# Designing a minibinder against a YlbF family regulator

The site on this YlbF family regulator mixes two kinds of chemistry. Leucines, methionines and other nonpolar side chains on its helices lie among glutamates, glutamines and an arginine. A binder has to cover the greasy surface while leaving the polar groups either paired or open to water. All structures and outcomes here are computed predictions, and none comes from an experiment.

Target sequence: MDQLHQLSGELQRNHTMLASATNFIQAQTMRKRVDELTAEQSRLMDELVELYPDAEARDRYRALSSRIEELQKQIKTSQDIQELRELEGKIESTVGEWVHHFQSMVAALMGAPPPQNA

The starting binder, 80 residues long: SSSSKRFRLLLKVAILFVEIIENKDPDKVKSKIKELIEYGKDNDDLEDIVSFLRELLEEDGDDPDKIAERLREFLRRKLF

This is the structural model for those sequences.
Amino acid sequence: MDQLHQLSGELQRNHTMLASATNFIQAQTMRKRVDELTAEQSRLMDELVELYPDAEARDRYRALSSRIEELQKQIKTSQDIQELRELEGKIESTVGEWVHHFQSMVAALMGAPPPQNA
Amino acid sequence: SSSSKRFRLLLKVAILFVEIIENKDPDKVKSKIKELIEYGKDNDDLEDIVSFLRELLEEDGDDPDKIAERLREFLRRKLF
């Protein structure tokens, strides 16, 4: 649990930092760092998801991942402070769903009860 | 970044667990465990995981069923 919450927090902080970057050099440096940190983790998570037997669960994971990528793209191109605030809320919610769904898939693979989140 | 490598190592251990369930080849399992030990060695934040993997290799190296059982219990403590 703590490791998966740490991932969620790290992704949210990185996206928030990108949205708040005030100069081009800072934004480029932060983007490169975000890309490096997430690429290996995403590859490993995808590999584990591909081992999960239920196709509907795999499809939901992919849909949430794609939605996160779309939101990241919108944040990079937005110049409207109100739009950025709304996108931050959507990213937080979507990342939360993505983490919860991933945790449930991993718990099932381990023969463990799903995370409590009713 | 050290916390990030810890998560990546735990994901690799989870993948190993699933691979053992699907294919119980002891030589392949031992080779994978050695790879994970190499990945995590010389890092204080990963030492609990590395020490566990070394124990598996030393105590249960030819018994994939027991390795899988111990991996499952370890992952439940570390991921949840």
């Amino acid at each position: 649990m703590d490791q998966l919450h740490q991932l969620s927090g790290e992704l949210q902080r990185n996206h928030t930092m990108l949205a708040s970057a005030t100069n081009f050099i800072q934004a480029q440096t932060m983007r490169k760092r975000v890309d490096e940190l997430t690429a290996e983790q995403s590859r490993l998570m995808d590999e584990l998801v591909e081992l999960y037997p239920d196709a509907e669960a795999r499809d939901r994971y992919r849909a949430l991942s794609s939605r996160i990528e779309e939101l990241q793209k919108q944040i990079k191109t937005s110049q409207d402070i109100q739009e950025l605030r709304e996108l931050e809320g959507k990213i937080e919610s979507t990342v939360g769903e993505w983490v919860h769904h991933f945790q449930s898939m991993v718990a099932a693979l381990m023969g463990a009860p799903p995370p409590q989140n009713a | 970044s050290s916390s990030s490598k810890r998560f990546r190592l735990l994901l690799k251990v989870a993948i190993l667990f699933v691979e053992i369930i699907e294919n119980k080849d002891p030589d392949k399992v031992k080779s994978k465990i050695k790879e994970l030990i190499e990945y995590g060695k010389d890092n204080d934040d990963l030492e609990d995981i590395v020490s566990f993997l070394r124990e598996l290799l030393e105590e249960d190296g030819d018994d994939p069923d027991k390795i899988a059982e111990r991996l499952r219990e370890f992952l439940r403590r570390k991921l949840f």

The binder meets the target mainly through its helix 1, with further contacts from helix 4 and the C-terminal residue. Each candidate is made from the running best and compared with it.

## The two ends of helix 1 and the helix 4 patch

The first candidate combines F7->L and E22->K in binder helix 1. F7 lies against target Q3, L4, L7 and Q41, while E22 only grazes target L51. The pair comes out ahead in the prediction and becomes the running best. The new leucine rests on target L7, and K22 on target L51. In binder helix 4, R72 gains a hydrogen bond to the backbone of target M110, R76 reaches M110, and L79 meets target L4. A smaller side chain at position 7 may let the binder settle closer, and lysine may suit this acidic region, but neither mutation is tested alone.

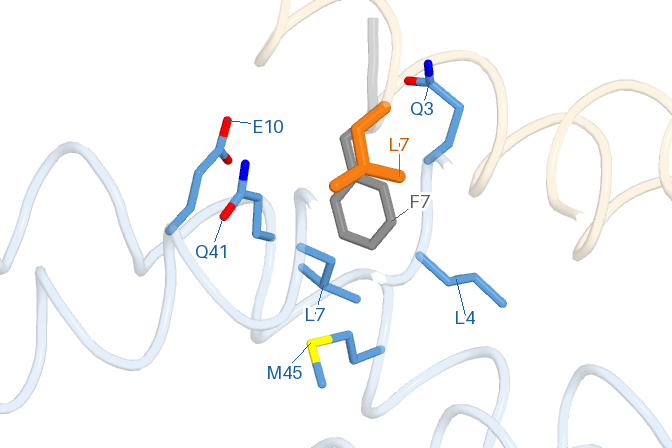
Close-up of F7->L near target Q3, L4, L7 and Q41, with the old side chain in gray, the new one in orange and target residues in blue. The close-ups each come from a single predicted structure, whose polar contacts are dashed; the discussion ignores those that don't recur across predictions.

L75->I changes a helix 4 leucine that sits against target M110. By the model, this candidate is less likely to bind. Isoleucine still touches M110, but binder R76 loses that contact, and binder F80 loses both M110 and target A112. Branching closer to the backbone probably alters the fit enough to unsettle the neighbors.

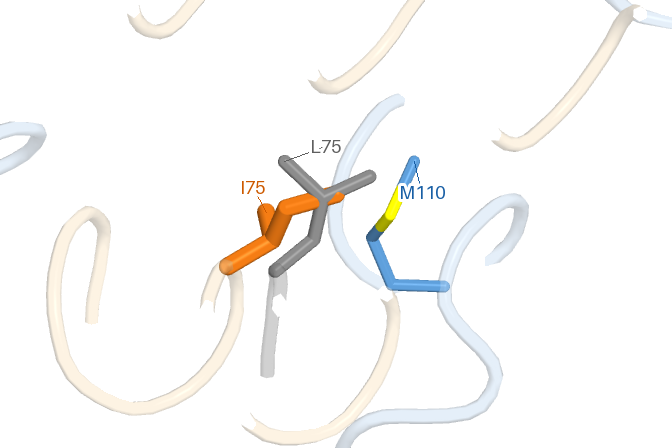
Close-up of L75->I beside target M110.

Back in helix 1, L10->T replaces a leucine that leans on target Q3. The mutation is predicted to destabilize the complex. Threonine forms a hydrogen bond with Q3 and binder R8 gains a salt bridge with target E40, while binder R76 loses its contact with target M110 and its hydrogen bond to the G111 backbone. Exposed polar pairs compete with water, so they may not repay the lost nonpolar cover.

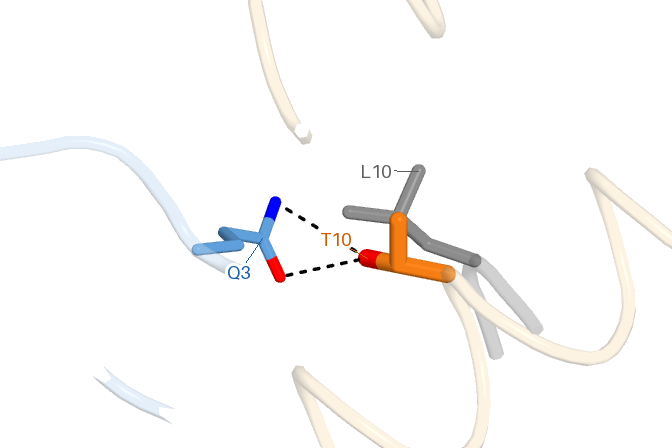
Close-up of L10->T beside target Q3.

## Helix 1 along the acidic edge

K12->Y acts on a binder lysine that forms a salt bridge with target E40 and lies along target L44. This candidate falls far behind in the prediction. Tyrosine keeps the L44 contact but has no charge to offer E40, which pairs with binder R8 instead, and binder R76 slips off target M110. A flexible, charged chain seems to suit this boundary between polar and nonpolar surface better than a rigid ring.

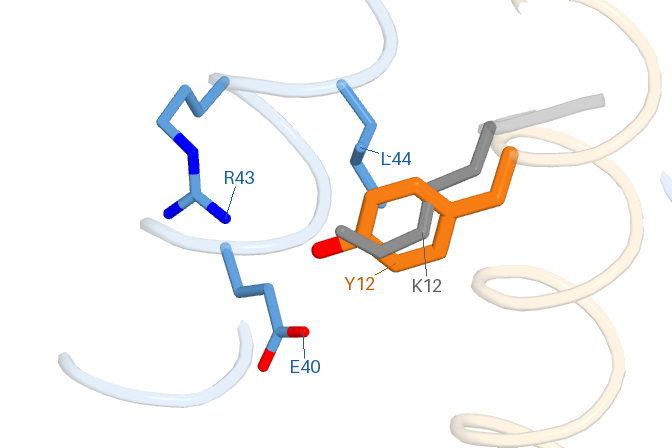
Close-up of K12->Y with target E40, R43 and L44.

V18->A shortens a helix 1 valine that touches target L51 and L109. The model finds this candidate more likely to bind, and it becomes the running best. Alanine retains the L51 contact, and the neighboring binder F17 now reaches L109. Alanine favors helices more than valine does, and its small size may let the two surfaces approach more closely.

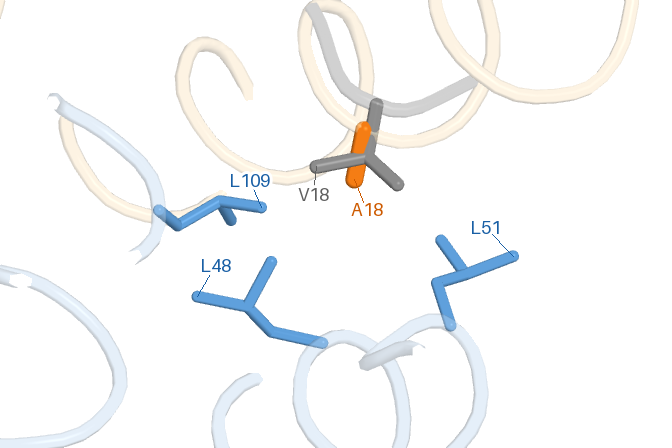
Close-up of V18->A among target L48, L51 and L109.

The next candidate pairs E19->Y in helix 1 with R72->L in helix 4. E19 rests on target L51, close to the like charge of target E47. R72 lies against target M110 and hydrogen bonds to its backbone. Together the mutations are predicted to destabilize the complex greatly. Tyrosine hardly reaches L51, and leucine touches M110 without the hydrogen bond. Binder K22 gains a hydrogen bond to the L51 backbone, while binder A14 loses target L48. The missing arginine bond is a plausible cause, though tyrosine may share the blame.

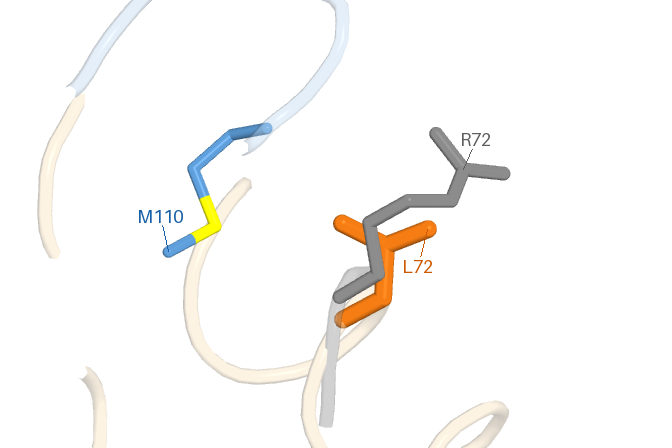
Close-up of R72->L beside target M110.

E19->K, on its own, reverses the charge of the binder glutamate that sits by target E47 and L51. The prediction is essentially unchanged, so E19 stays. Lysine forms a salt bridge with E47 and keeps the L51 contact. Turning repulsion into attraction looks useful, but water probably screens both at this edge.

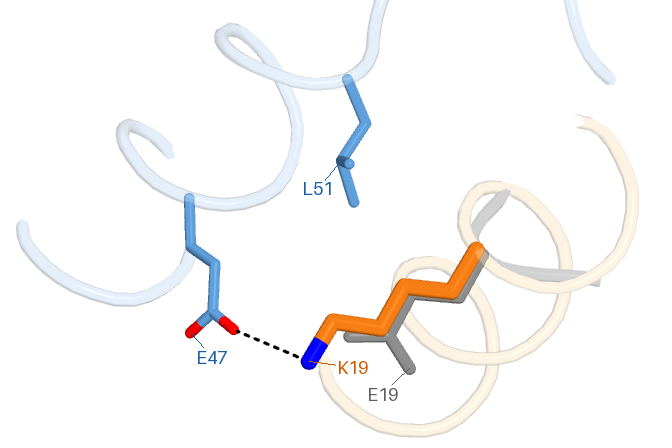
Close-up of E19->K with target E47 and L51.

## The binder's N-terminal rim and the target's M110 backbone

S3->A changes a serine at the start of helix 1 that just brushes target E10. The candidate comes out level in the prediction and is not kept. Alanine has no lasting contact with the target, and binder K22 drifts off target L51. The serine hydroxyl apparently contributes little.

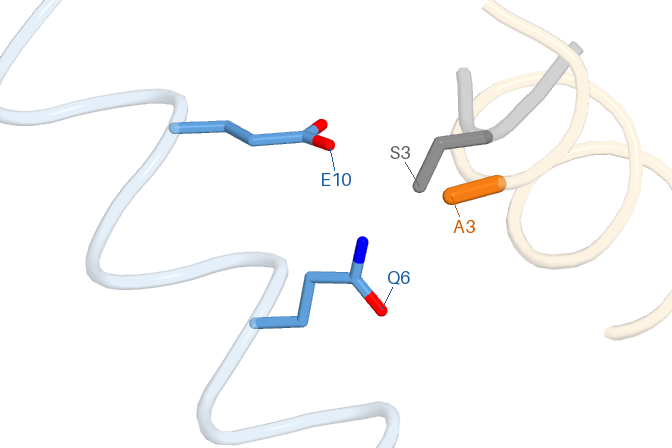
Close-up of S3->A near target Q6 and E10.

K5->E in helix 1 comes with D27->E in helix 2, and neither original residue holds a contact with the target. By the model, binding is about as likely as before, and the running best stands. Neither glutamate engages the target. Binder S4 gains a hydrogen bond to target E10, and binder K22 again leaves target L51. Changes outside the contact surface probably have little to act on.

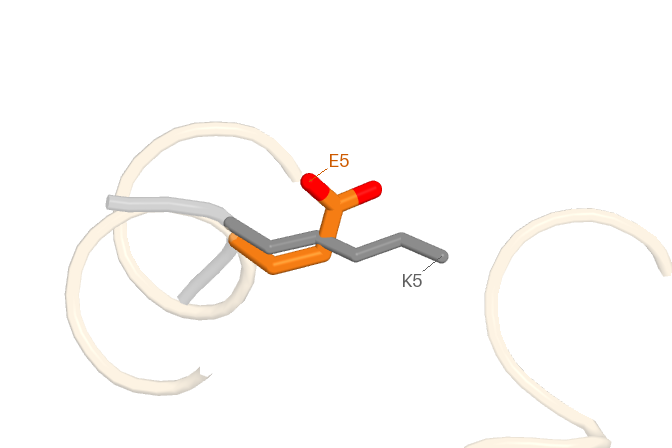
Close-up of K5->E, with no target residue near enough to be drawn.

R6->N and R72->I replace two binder arginines. R6 is in marginal contact with target Q3, whereas R72 both touches target M110 and bonds to its backbone. This candidate comes out behind in the prediction. Asparagine is just as marginal at Q3. Isoleucine keeps the M110 contact but cannot donate a side-chain hydrogen bond, and binder K12 is no longer close to the like charge of target R43. Position 72 is the likelier cause, although the pair does not isolate it.

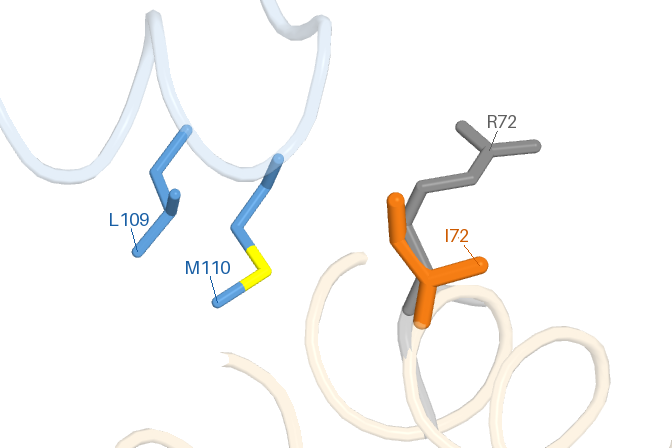
Close-up of R72->I with target L109 and M110.

K5->E returns alongside R8->I. In helix 1, K5 has no regular partner on the target, and R8 stretches across target E40 and L44. Predicted stability stays about the same, and neither mutation is carried forward. E5 remains free of the target, and isoleucine covers the same residues as arginine did. Binder S4 bonds to target E10, and binder L79 makes a backbone-to-backbone hydrogen bond with target L4. Position 8 may serve mainly as a cover, with its charge secondary.

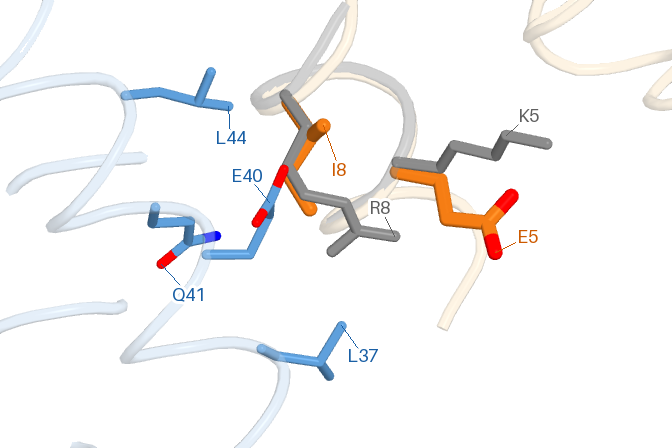
Close-up of R8->I and K5->E, with target L37, E40, Q41 and L44.

R72->F is a lone mutation of the helix 4 arginine that lies on target M110 and bonds to its backbone. The model rates this candidate far less likely to bind. It cannot place the binder reliably, so no new contacts can be described. Leucine, isoleucine and phenylalanine all lack a side-chain donor, and every candidate carrying one of them here falls behind. This suggests that arginine helps anchor the binder at a backbone carbonyl where the target helix ends.

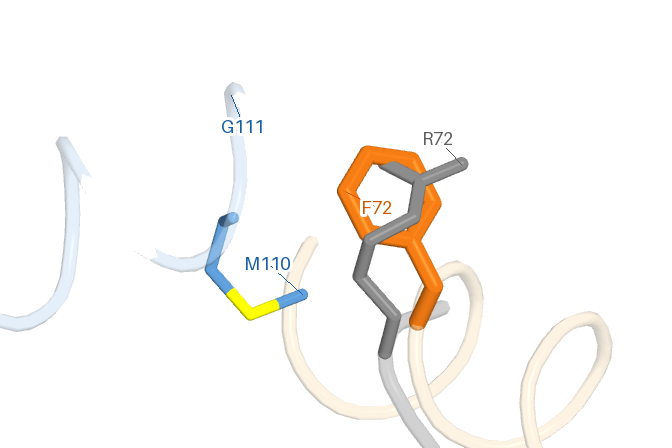
Close-up of R72->F near target M110 and G111.

## The nonpolar center and the binder's C-terminus

R6->H is combined with F80->L. R6 skims target Q3, and F80, in the binder's terminal loop, spreads over target L4, V106, A107, M110 and A112. The prediction shows no clear difference, so the running best is unchanged. Histidine also only skims Q3. Leucine keeps V106, A107 and M110 but gives up L4 and A112, and binder K22 loses target L51. Covering the middle of this patch may be enough.

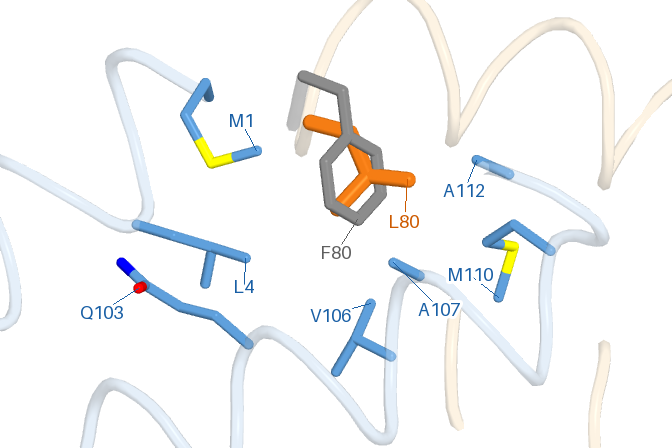
Close-up of F80->L with target L4, V106, A107, M110 and A112.

F17->V shrinks a helix 1 side chain that contacts target L109 and M110. The candidate ties with the running best in the prediction and is set aside. Valine touches only M110, while binder A14 loses target L48 and binder K22 loses target L51. The contacts do not explain why these losses cost so little.

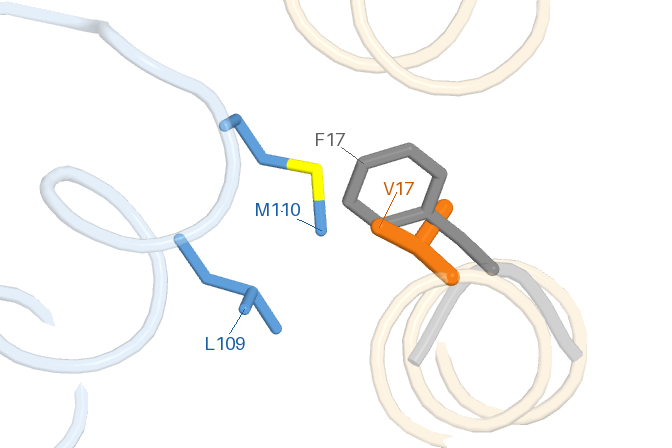
Close-up of F17->V with target L109 and M110.

I15->M alters the isoleucine in the middle of helix 1 that nestles among target L44, E47 and L48. A large destabilization of the complex is predicted. Methionine keeps E47 and L48 but trades L44 for L51, and binder K22 loses L51. Binder K12 and E19 also move away from the like charges of target R43 and E47, without rescuing the result. The longer, more flexible chain probably fills this spot less well than compact isoleucine and shifts the helix.

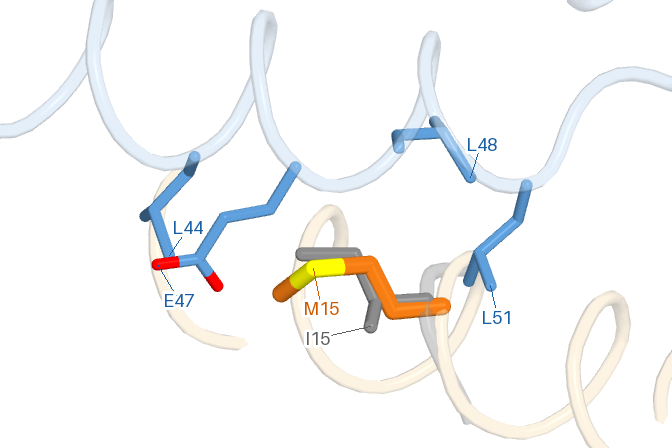
Close-up of I15->M among target L44, E47, L48 and L51.

L75->F puts a ring in place of the helix 4 leucine against target M110. By the model, binding becomes less likely. Phenylalanine still meets M110 and binder L11 gains target M45, but binder R76 loses M110 and binder K22 loses target L51. Isoleucine here also displaces R76, so leucine's particular shape seems to matter more than nonpolar bulk.

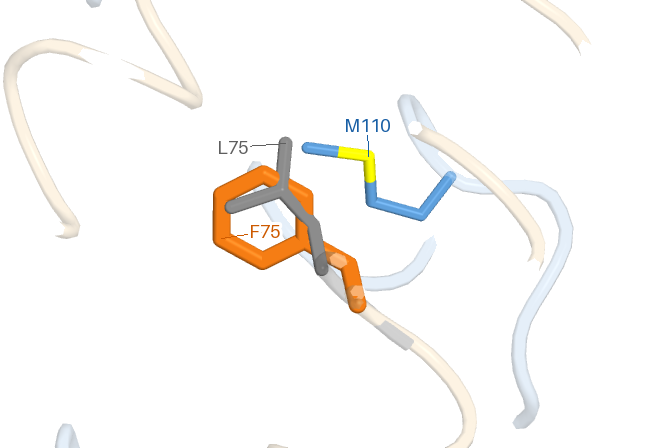
Close-up of L75->F beside target M110.

## The whole interface

The best design overall carries F7->L, V18->A and E22->K. It comes out far ahead of the start in the prediction, and its interface is modelled with confidence.

Final sequence: SSSSKRLRLLLKVAILFAEIIKNKDPDKVKSKIKELIEYGKDNDDLEDIVSFLRELLEEDGDDPDKIAERLREFLRRKLF

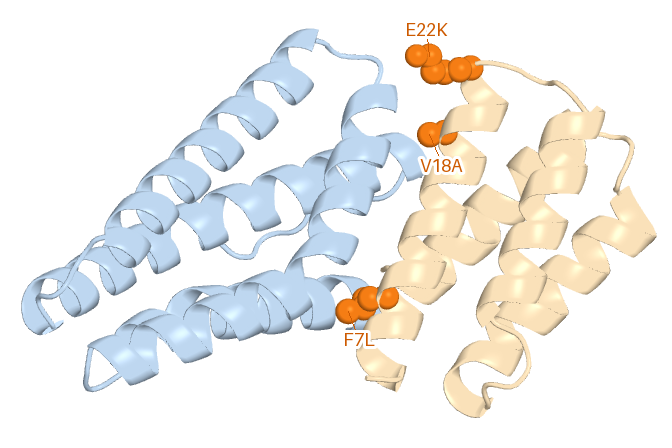
The final complex, with the target in pale blue, the binder in pale orange and the side chains that differ from the start as orange spheres.

The predictions favor a closely fitted nonpolar face on binder helix 1, covering target L7, L44, L48, L51, F102 and L109. Binder L11 and A14 belong to this face but are never varied. Position 15 prefers isoleucine to methionine, position 18 prefers alanine to valine, and position 10 prefers leucine to threonine. Leucine at 7 and lysine at 22 are supported only as a pair.

Around target M110, the predictions favor arginine at binder position 72, where it can bond to the backbone, and leucine at 75, with R76 and a nonpolar residue at 80 alongside. At the acidic edge, they favor lysine over tyrosine at position 12.

Smaller nonpolar residues appear tolerated at binder positions 17 and 80, and the changes tried at 3, 5, 8 and 27, like the charge reversal at 19, make little predicted difference. The changes to avoid are nonpolar replacements for R72, rings at 12 or 75, reshaped side chains at 15 or 75, and trading nonpolar cover at 10 for an exposed hydrogen bond.